The target was a GNAT family acetyltransferase from Bacillaceae. The binding site lay mostly on its β-strands and took in a few residues from the adjoining loops.

Target sequence: MNVEKWYKGDDLQEIIQMIRETICDDDCSPYSEKQREAWAAGFLDTQGLCERLKKSSTWVVRENGRVIGLGSLYKDVVDLLYVHKYSRRRGVASLLLHKLMEEAVQQRRCLLTTEASFPAVPFFESHGFAAVAEQTKVVRGISIKNVQMCKEWHNEDDPRVKNSIKN

Starting design, a minibinder of 76 residues: MSRSERAIRELAEILAEFRRAVERGASEEELTAIFKRGLRATRRGRRLFKRLGAPPEEFEQLIVPFMEAWPESRAQ

The binder met the site with its second and third helices. Each new design was made from the best one so far, called the working design, and compared with it. All structures and outcomes described here were computed, and none was confirmed by experiment.

The first design carried M67P in helix 3, where Met67 rested against Val132 and Gln148 of the target. This binder was predicted to hold the target more loosely, and it could not be placed reliably on the site. Proline lacks both the reach of methionine and a backbone amide hydrogen, so it probably cost packing and disturbed the helix.

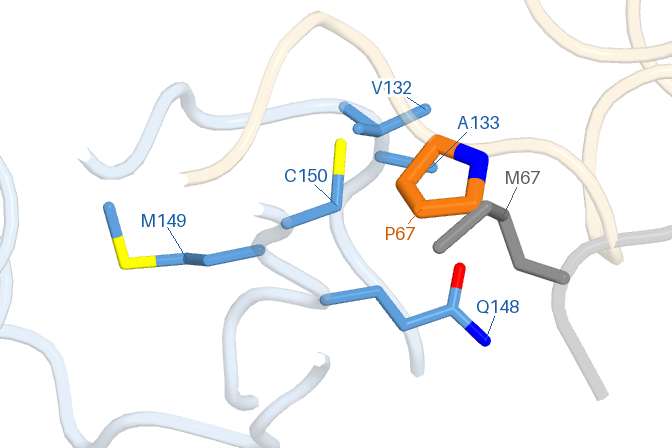
M67P laid onto the earlier pose, with the old side chain in gray, the new one in orange and target residues, including Val132 and Gln148, in blue. The close-ups each come from a single predicted structure, whose polar contacts are dashed; the text counts only contacts that most of the models share.

L39V/V64A altered both helices. Leu39 in helix 2 lay against target Cys150 and Glu152, while Val64 in helix 3 only grazed target Ala133, Glu134, Gln135 and Gln148. Relative to the working design, the pair weakened the predicted association. No dependable complex emerged. Both changes shortened a nonpolar side chain and may have loosened the packing, but their effects could not be separated.

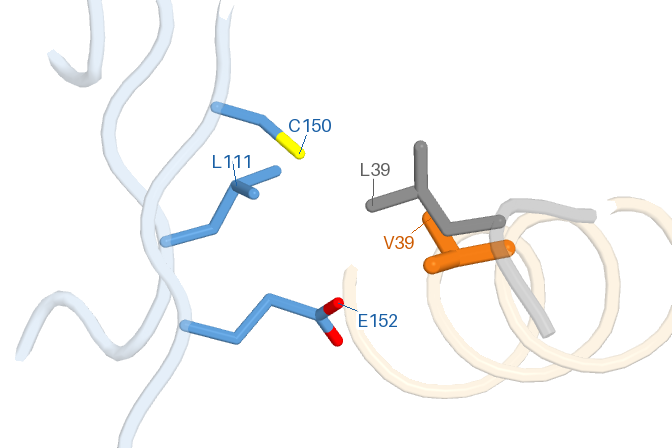
L39V laid onto the earlier pose, beside target Leu111, Cys150 and Glu152.

K36N replaced a helix 2 lysine that hydrogen-bonded to the backbone of target Cys110 and Trp153 and leaned on Cys110 and Glu152. The binding prediction was a loss, with the binder's position left uncertain. Asparagine can form hydrogen bonds, but it was probably too short to cover the same surface.

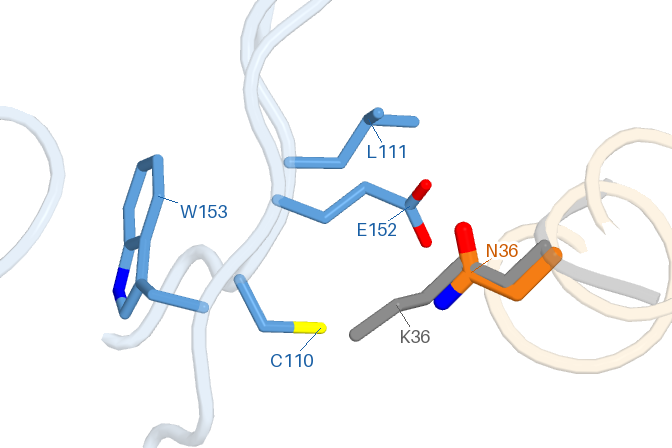
K36N laid onto the earlier pose, with target Cys110, Glu152 and Trp153.

L39Q put an amide in place of the binder leucine that touched target Cys150 and Glu152. The design was expected to bind more loosely, and its placement was unreliable. Glutamine is similar to leucine in size, which suggested that nonpolar character mattered here, since a polar group is costly to bury without a partner.

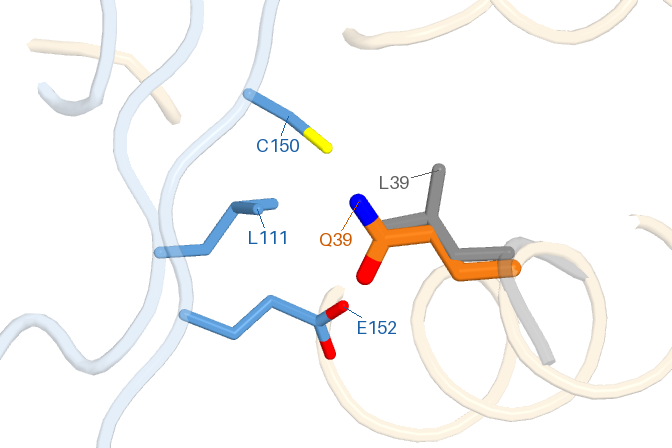
L39Q superimposed on the earlier pose, near target Leu111, Cys150 and Glu152.

E28A/F35Y changed two helix 2 residues: Glu28, which formed a salt bridge with target Arg109, and Phe35, which sat against target Leu111. Compared with the working design, the modelled association weakened, and no trustworthy arrangement was found. The missing charge, the hydroxyl added to a nonpolar contact, or both could have been responsible.

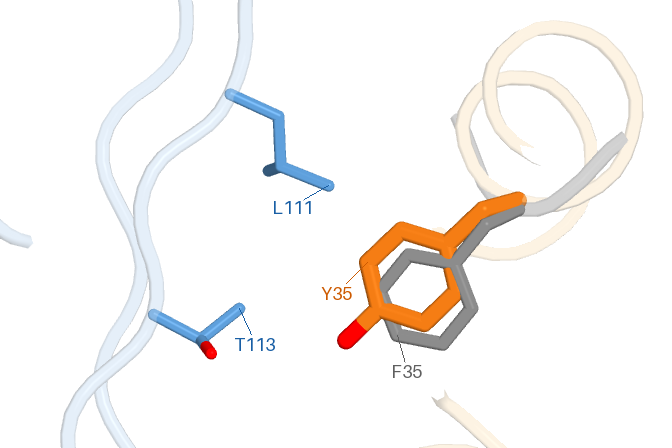
F35Y laid onto the earlier pose, with target Leu111 and Thr113.

L39E introduced an acid where the binder's Leu39 met target Cys150 and Glu152. The computed result was a loss of binding, without a well-defined complex. A carboxylate here would be partly stripped of water and close to the like charge of target Glu152. As with glutamine, the result was consistent with a preference for a nonpolar side chain.

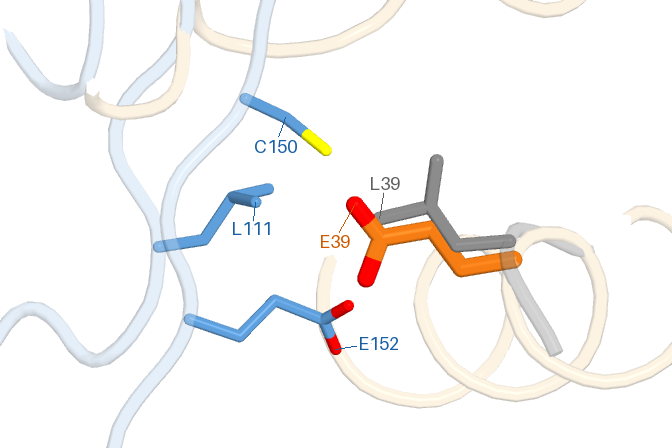
L39E superimposed on the earlier pose, beside target Cys150 and Glu152.

F35A/L39V/I63L combined three changes. The binder's Phe35 had covered target Leu111, its Leu39 had met Cys150 and Glu152, and its Ile63, in helix 3, had brushed Val132 and Ala133. Looser binding was predicted, and the binder had no reliable position. Trimming two nonpolar residues a turn apart on helix 2 plausibly left a gap, although no single change could be blamed.

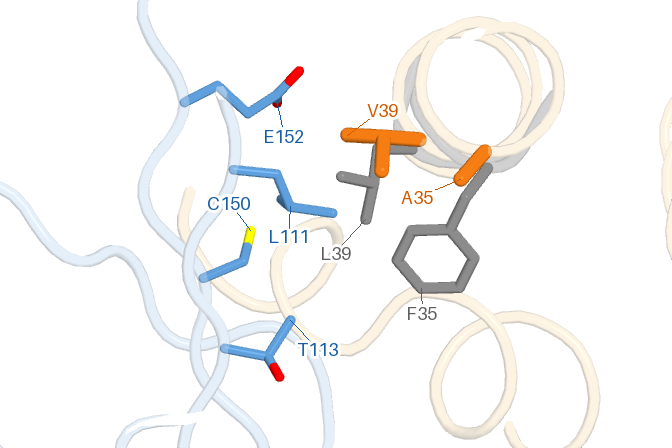
L39V and F35A laid onto the earlier pose, with target Leu111, Thr113, Cys150 and Glu152.

E28D/E60Q/Q61R was also made on the starting sequence. Glu28 paired with target Arg109, whereas Glu60 and Gln61 in helix 3 had no consistent contact with the target. Together the changes strengthened the predicted association, and this became the working design. Asp28 kept the salt bridge, and Gln60 and Arg61 made no lasting contact, so the contacts did not explain the gain.

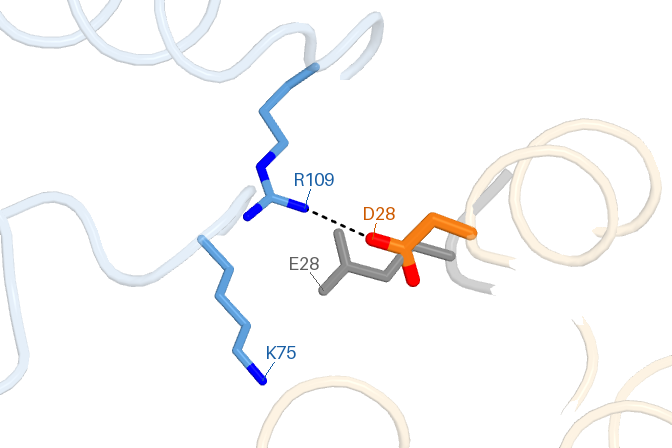
E28D, shown with target Lys75 and Arg109.

R46Q/E68K came next. Arg46 in helix 2 hydrogen-bonded to the backbone of target Ala131 and Val132, and Glu68 in helix 3 lightly touched target Gln135, Lys137 and Gln148. The binding prediction was a gain, and both changes were carried forward. Gln46 retained the bond to Val132, and Lys68 formed one with Gln135. That added bond may have helped, but neither change was tested alone.

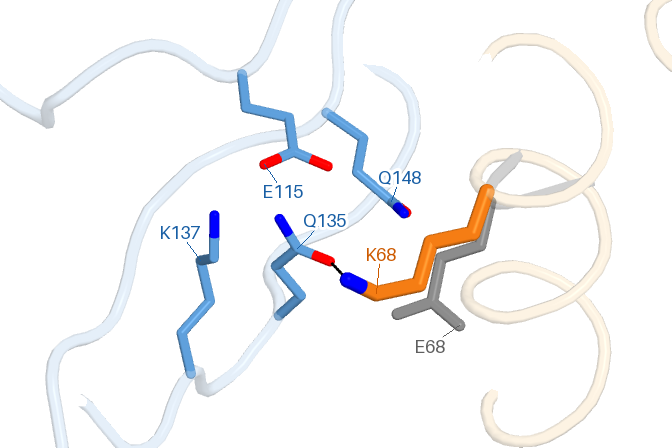
E68K among target Glu115, Gln135, Lys137 and Gln148.

Q46E exchanged the binder amide that bonded to the backbone of target Val132 for an acid of nearly the same shape. This design was predicted to bind more loosely. Glu46 kept only a marginal contact with Val132, and the bond from the binder's Lys68 to target Gln135 also disappeared. Arginine and glutamine can both donate a hydrogen bond to a backbone carbonyl and charged glutamate cannot, which probably accounted for the difference.

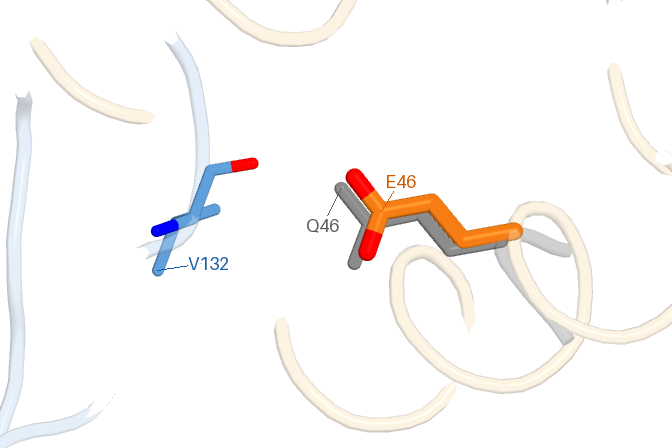
Q46E next to target Val132.

R43L/M67I replaced the helix 2 arginine that formed a salt bridge with target Glu152 and the helix 3 methionine that lay on target Val132 and Gln148. Relative to the working design, the computed association weakened greatly. Leu43 touched target Ala130, Ile67 kept the methionine's partners, and the binder's Arg40 took over the pairing with Glu152. However, the binder's Asp28, Val64 and Lys68 lost their polar links to target Arg109, Gln148 and Gln135, respectively. Such scattered losses suggested a shift in how the binder sat, which either change might have caused.

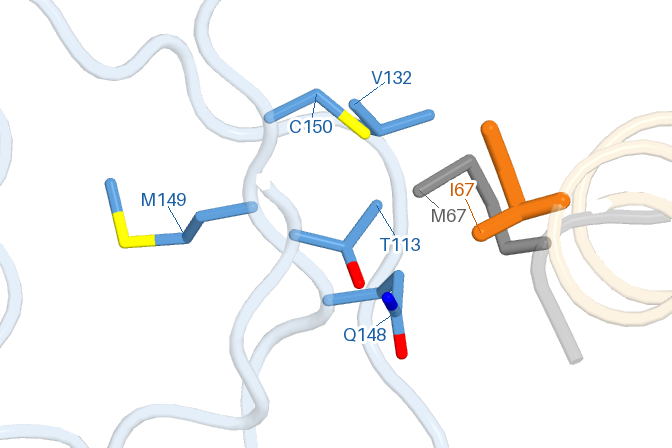
M67I with target Thr113, Val132, Gln148 and Cys150.

R74Q altered a residue near the end of helix 3. The binder's Arg74 made backbone hydrogen bonds with target Tyr74 and Lys75, lay against Lys75 and formed a salt bridge with Asp76, while sitting close to the like charge of Arg109. The prediction for binding was a loss. Gln74 still contacted target Tyr74 and Lys75, but the salt bridge was gone. Elsewhere, the binder's Phe35 and Pro71 gained packing against target Thr113 and Val77, and its Lys68 neared the positive charge of target Lys137. Pairing with Asp76 appeared to be worth more than relief from Arg109.

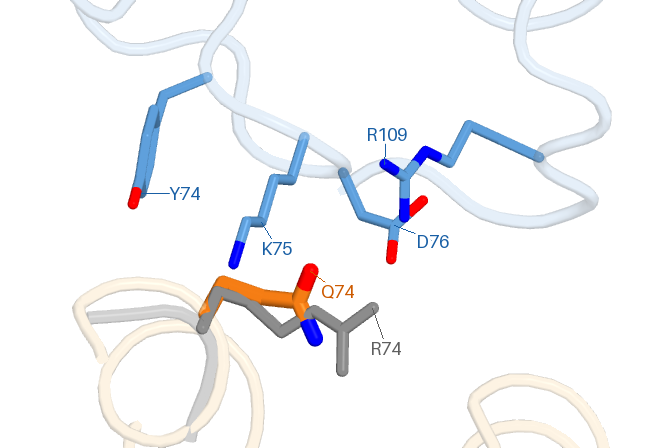
R74Q with target Tyr74, Lys75, Asp76 and Arg109.

R43M/V64A/W70L affected three parts of the interface. Arg43 paired with target Glu152, Val64 now rested on target Gln135 and made a backbone hydrogen bond with Gln148, and Trp70 in helix 3 covered target Asp76, Leu111 and Thr113. The design was expected to bind far more loosely and gave no credible complex. Losing a salt bridge and a broad aromatic surface together was a likely cause, though the share of each change was unknown.

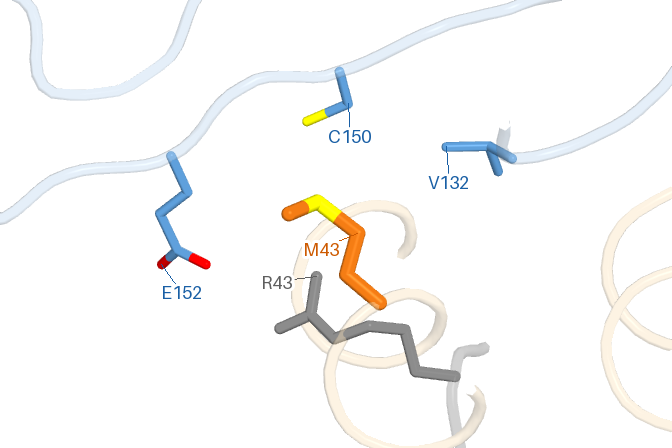
R43M near target Val132, Cys150 and Glu152.

I63V removed one carbon from the helix 3 isoleucine, which in the working design lay against target Ala133. The change strengthened the predicted association and was kept. Val63 only skimmed target Val132, Ala133 and Gln148, and the bond between the binder's Lys68 and target Gln135 was lost. A smaller side chain may have let the helix settle more easily, but the contacts offered no clear explanation.

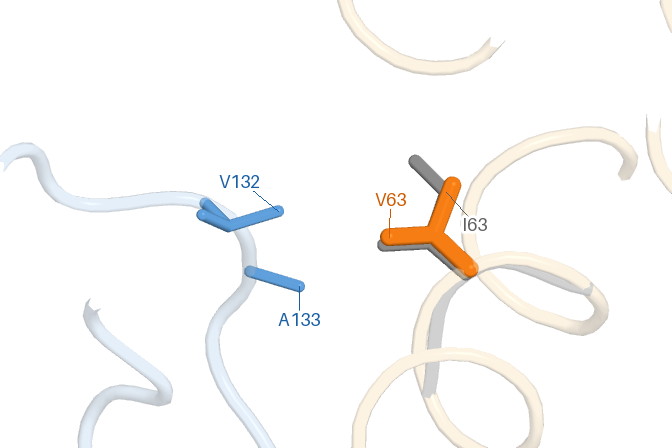
I63V beside target Val132 and Ala133.

V64G removed the side chain of the neighbouring binder valine, which made a backbone hydrogen bond with target Gln148. The computed outcome was a large loss of binding. Gly64 hardly reached Gln148, the hydrogen bond vanished, and the binder's Lys36 no longer lay against target Leu111. Glycine favors helices poorly, so it may have loosened this stretch of backbone as well as removing surface.

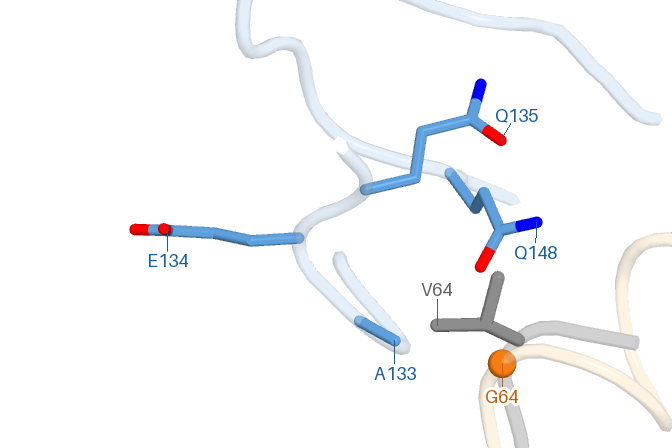
V64G with target Ala133, Glu134, Gln135 and Gln148.

M67N placed a short amide where the binder's methionine contacted target Val132 and Gln148. Much looser binding was predicted, and the complex could not be modelled with confidence. Taken with the proline design and, less directly, the one containing isoleucine, this suggested that the position suited a long, flexible, nonpolar side chain.

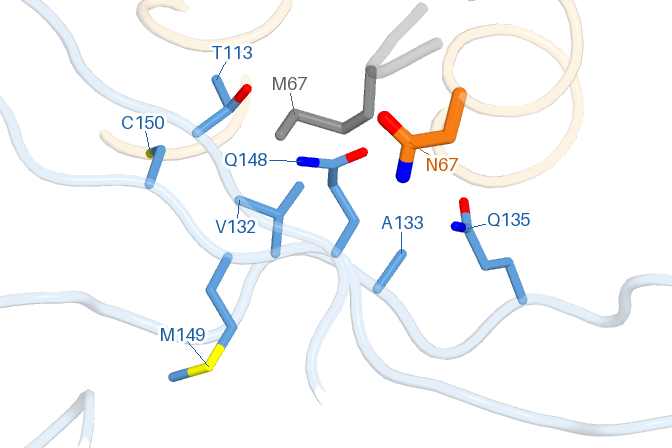
M67N among target Thr113, Val132, Gln148 and Cys150.

P71R replaced a helix 3 proline that made only glancing contact with target Val77. Relative to the working design, it greatly strengthened the predicted association and was retained. Arg71 lay along target Val77 and Glu115 and formed salt bridges with Asp79 and Glu115. Target Thr113 gained packing from the binder's Phe35 and a hydrogen bond from its Trp70, and the binder's Arg74 reached Val77, although its Lys36 gave up the bonds to the target backbone. Arginine probably helped by engaging an unused acidic patch, and removing proline may also have steadied the helix.

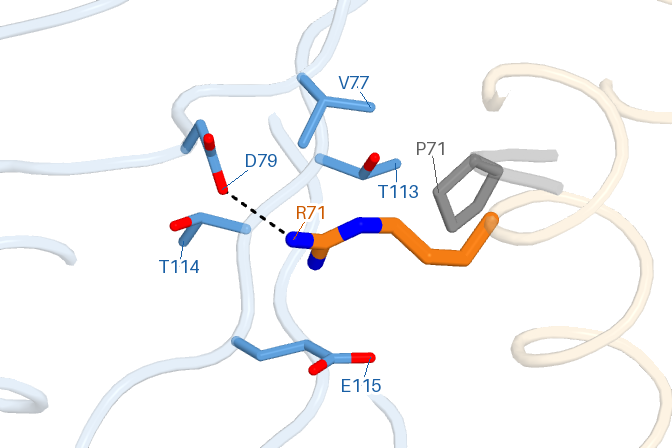
P71R with target Val77, Asp79, Thr113 and Glu115.

The best design overall carried E28D/R46Q/E60Q/Q61R/I63V/E68K/P71R. It was predicted to bind far better than the starting design, and its interface was modelled with confidence.

Final sequence: MSRSERAIRELAEILAEFRRAVERGASDEELTAIFKRGLRATRRGQRLFKRLGAPPEEFQRLVVPFMKAWRESRAQ

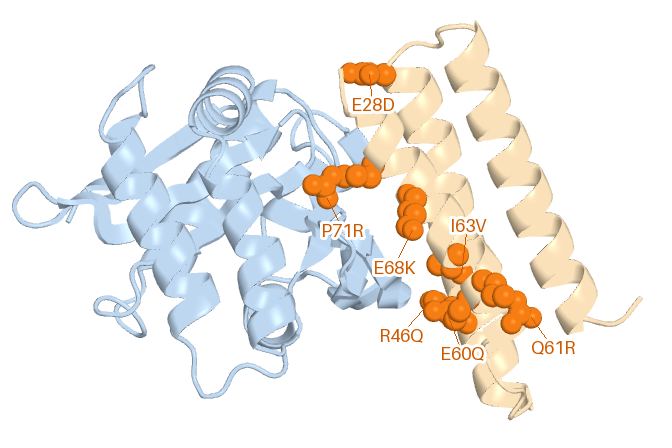
The whole final complex, with the target in pale blue, the binder in pale orange and the side chains that differ from the start as orange spheres.

Against this target, the predictions favored a nonpolar core on two helices. The binder's Phe35 and Trp70 supplied aromatic surface over target Leu111 and Thr113, Leu39 lay against target Glu152, and Met67 reached target Val132 and Gln148. Single changes supported the need for Leu39 and Met67, whereas the aromatic residues were altered only in combination. Valine suited binder positions 63 and 64, against target Ala133 and Gln135, and the long side chain of Lys36 suited target Cys110 and Leu111.

Around that core, the predictions favored complementary charges and hydrogen-bond donors. The clearest cases were binder Arg71, facing target Asp79 and Glu115, and binder Arg74, facing target Asp76. Arg43 opposite target Glu152 and an acid at position 28 opposite target Arg109 fitted the same pattern on less direct evidence. The backbone of target Val132 took hydrogen bonds from the binder's Gln46 and, in the final complex, Gln60. The choices to avoid in the binder, as far as the predictions showed, were polar residues at 39 or 67, an acid at 46, a short amide at 36, loss of the charge at 74, and glycine or proline on the contact face of helix 3.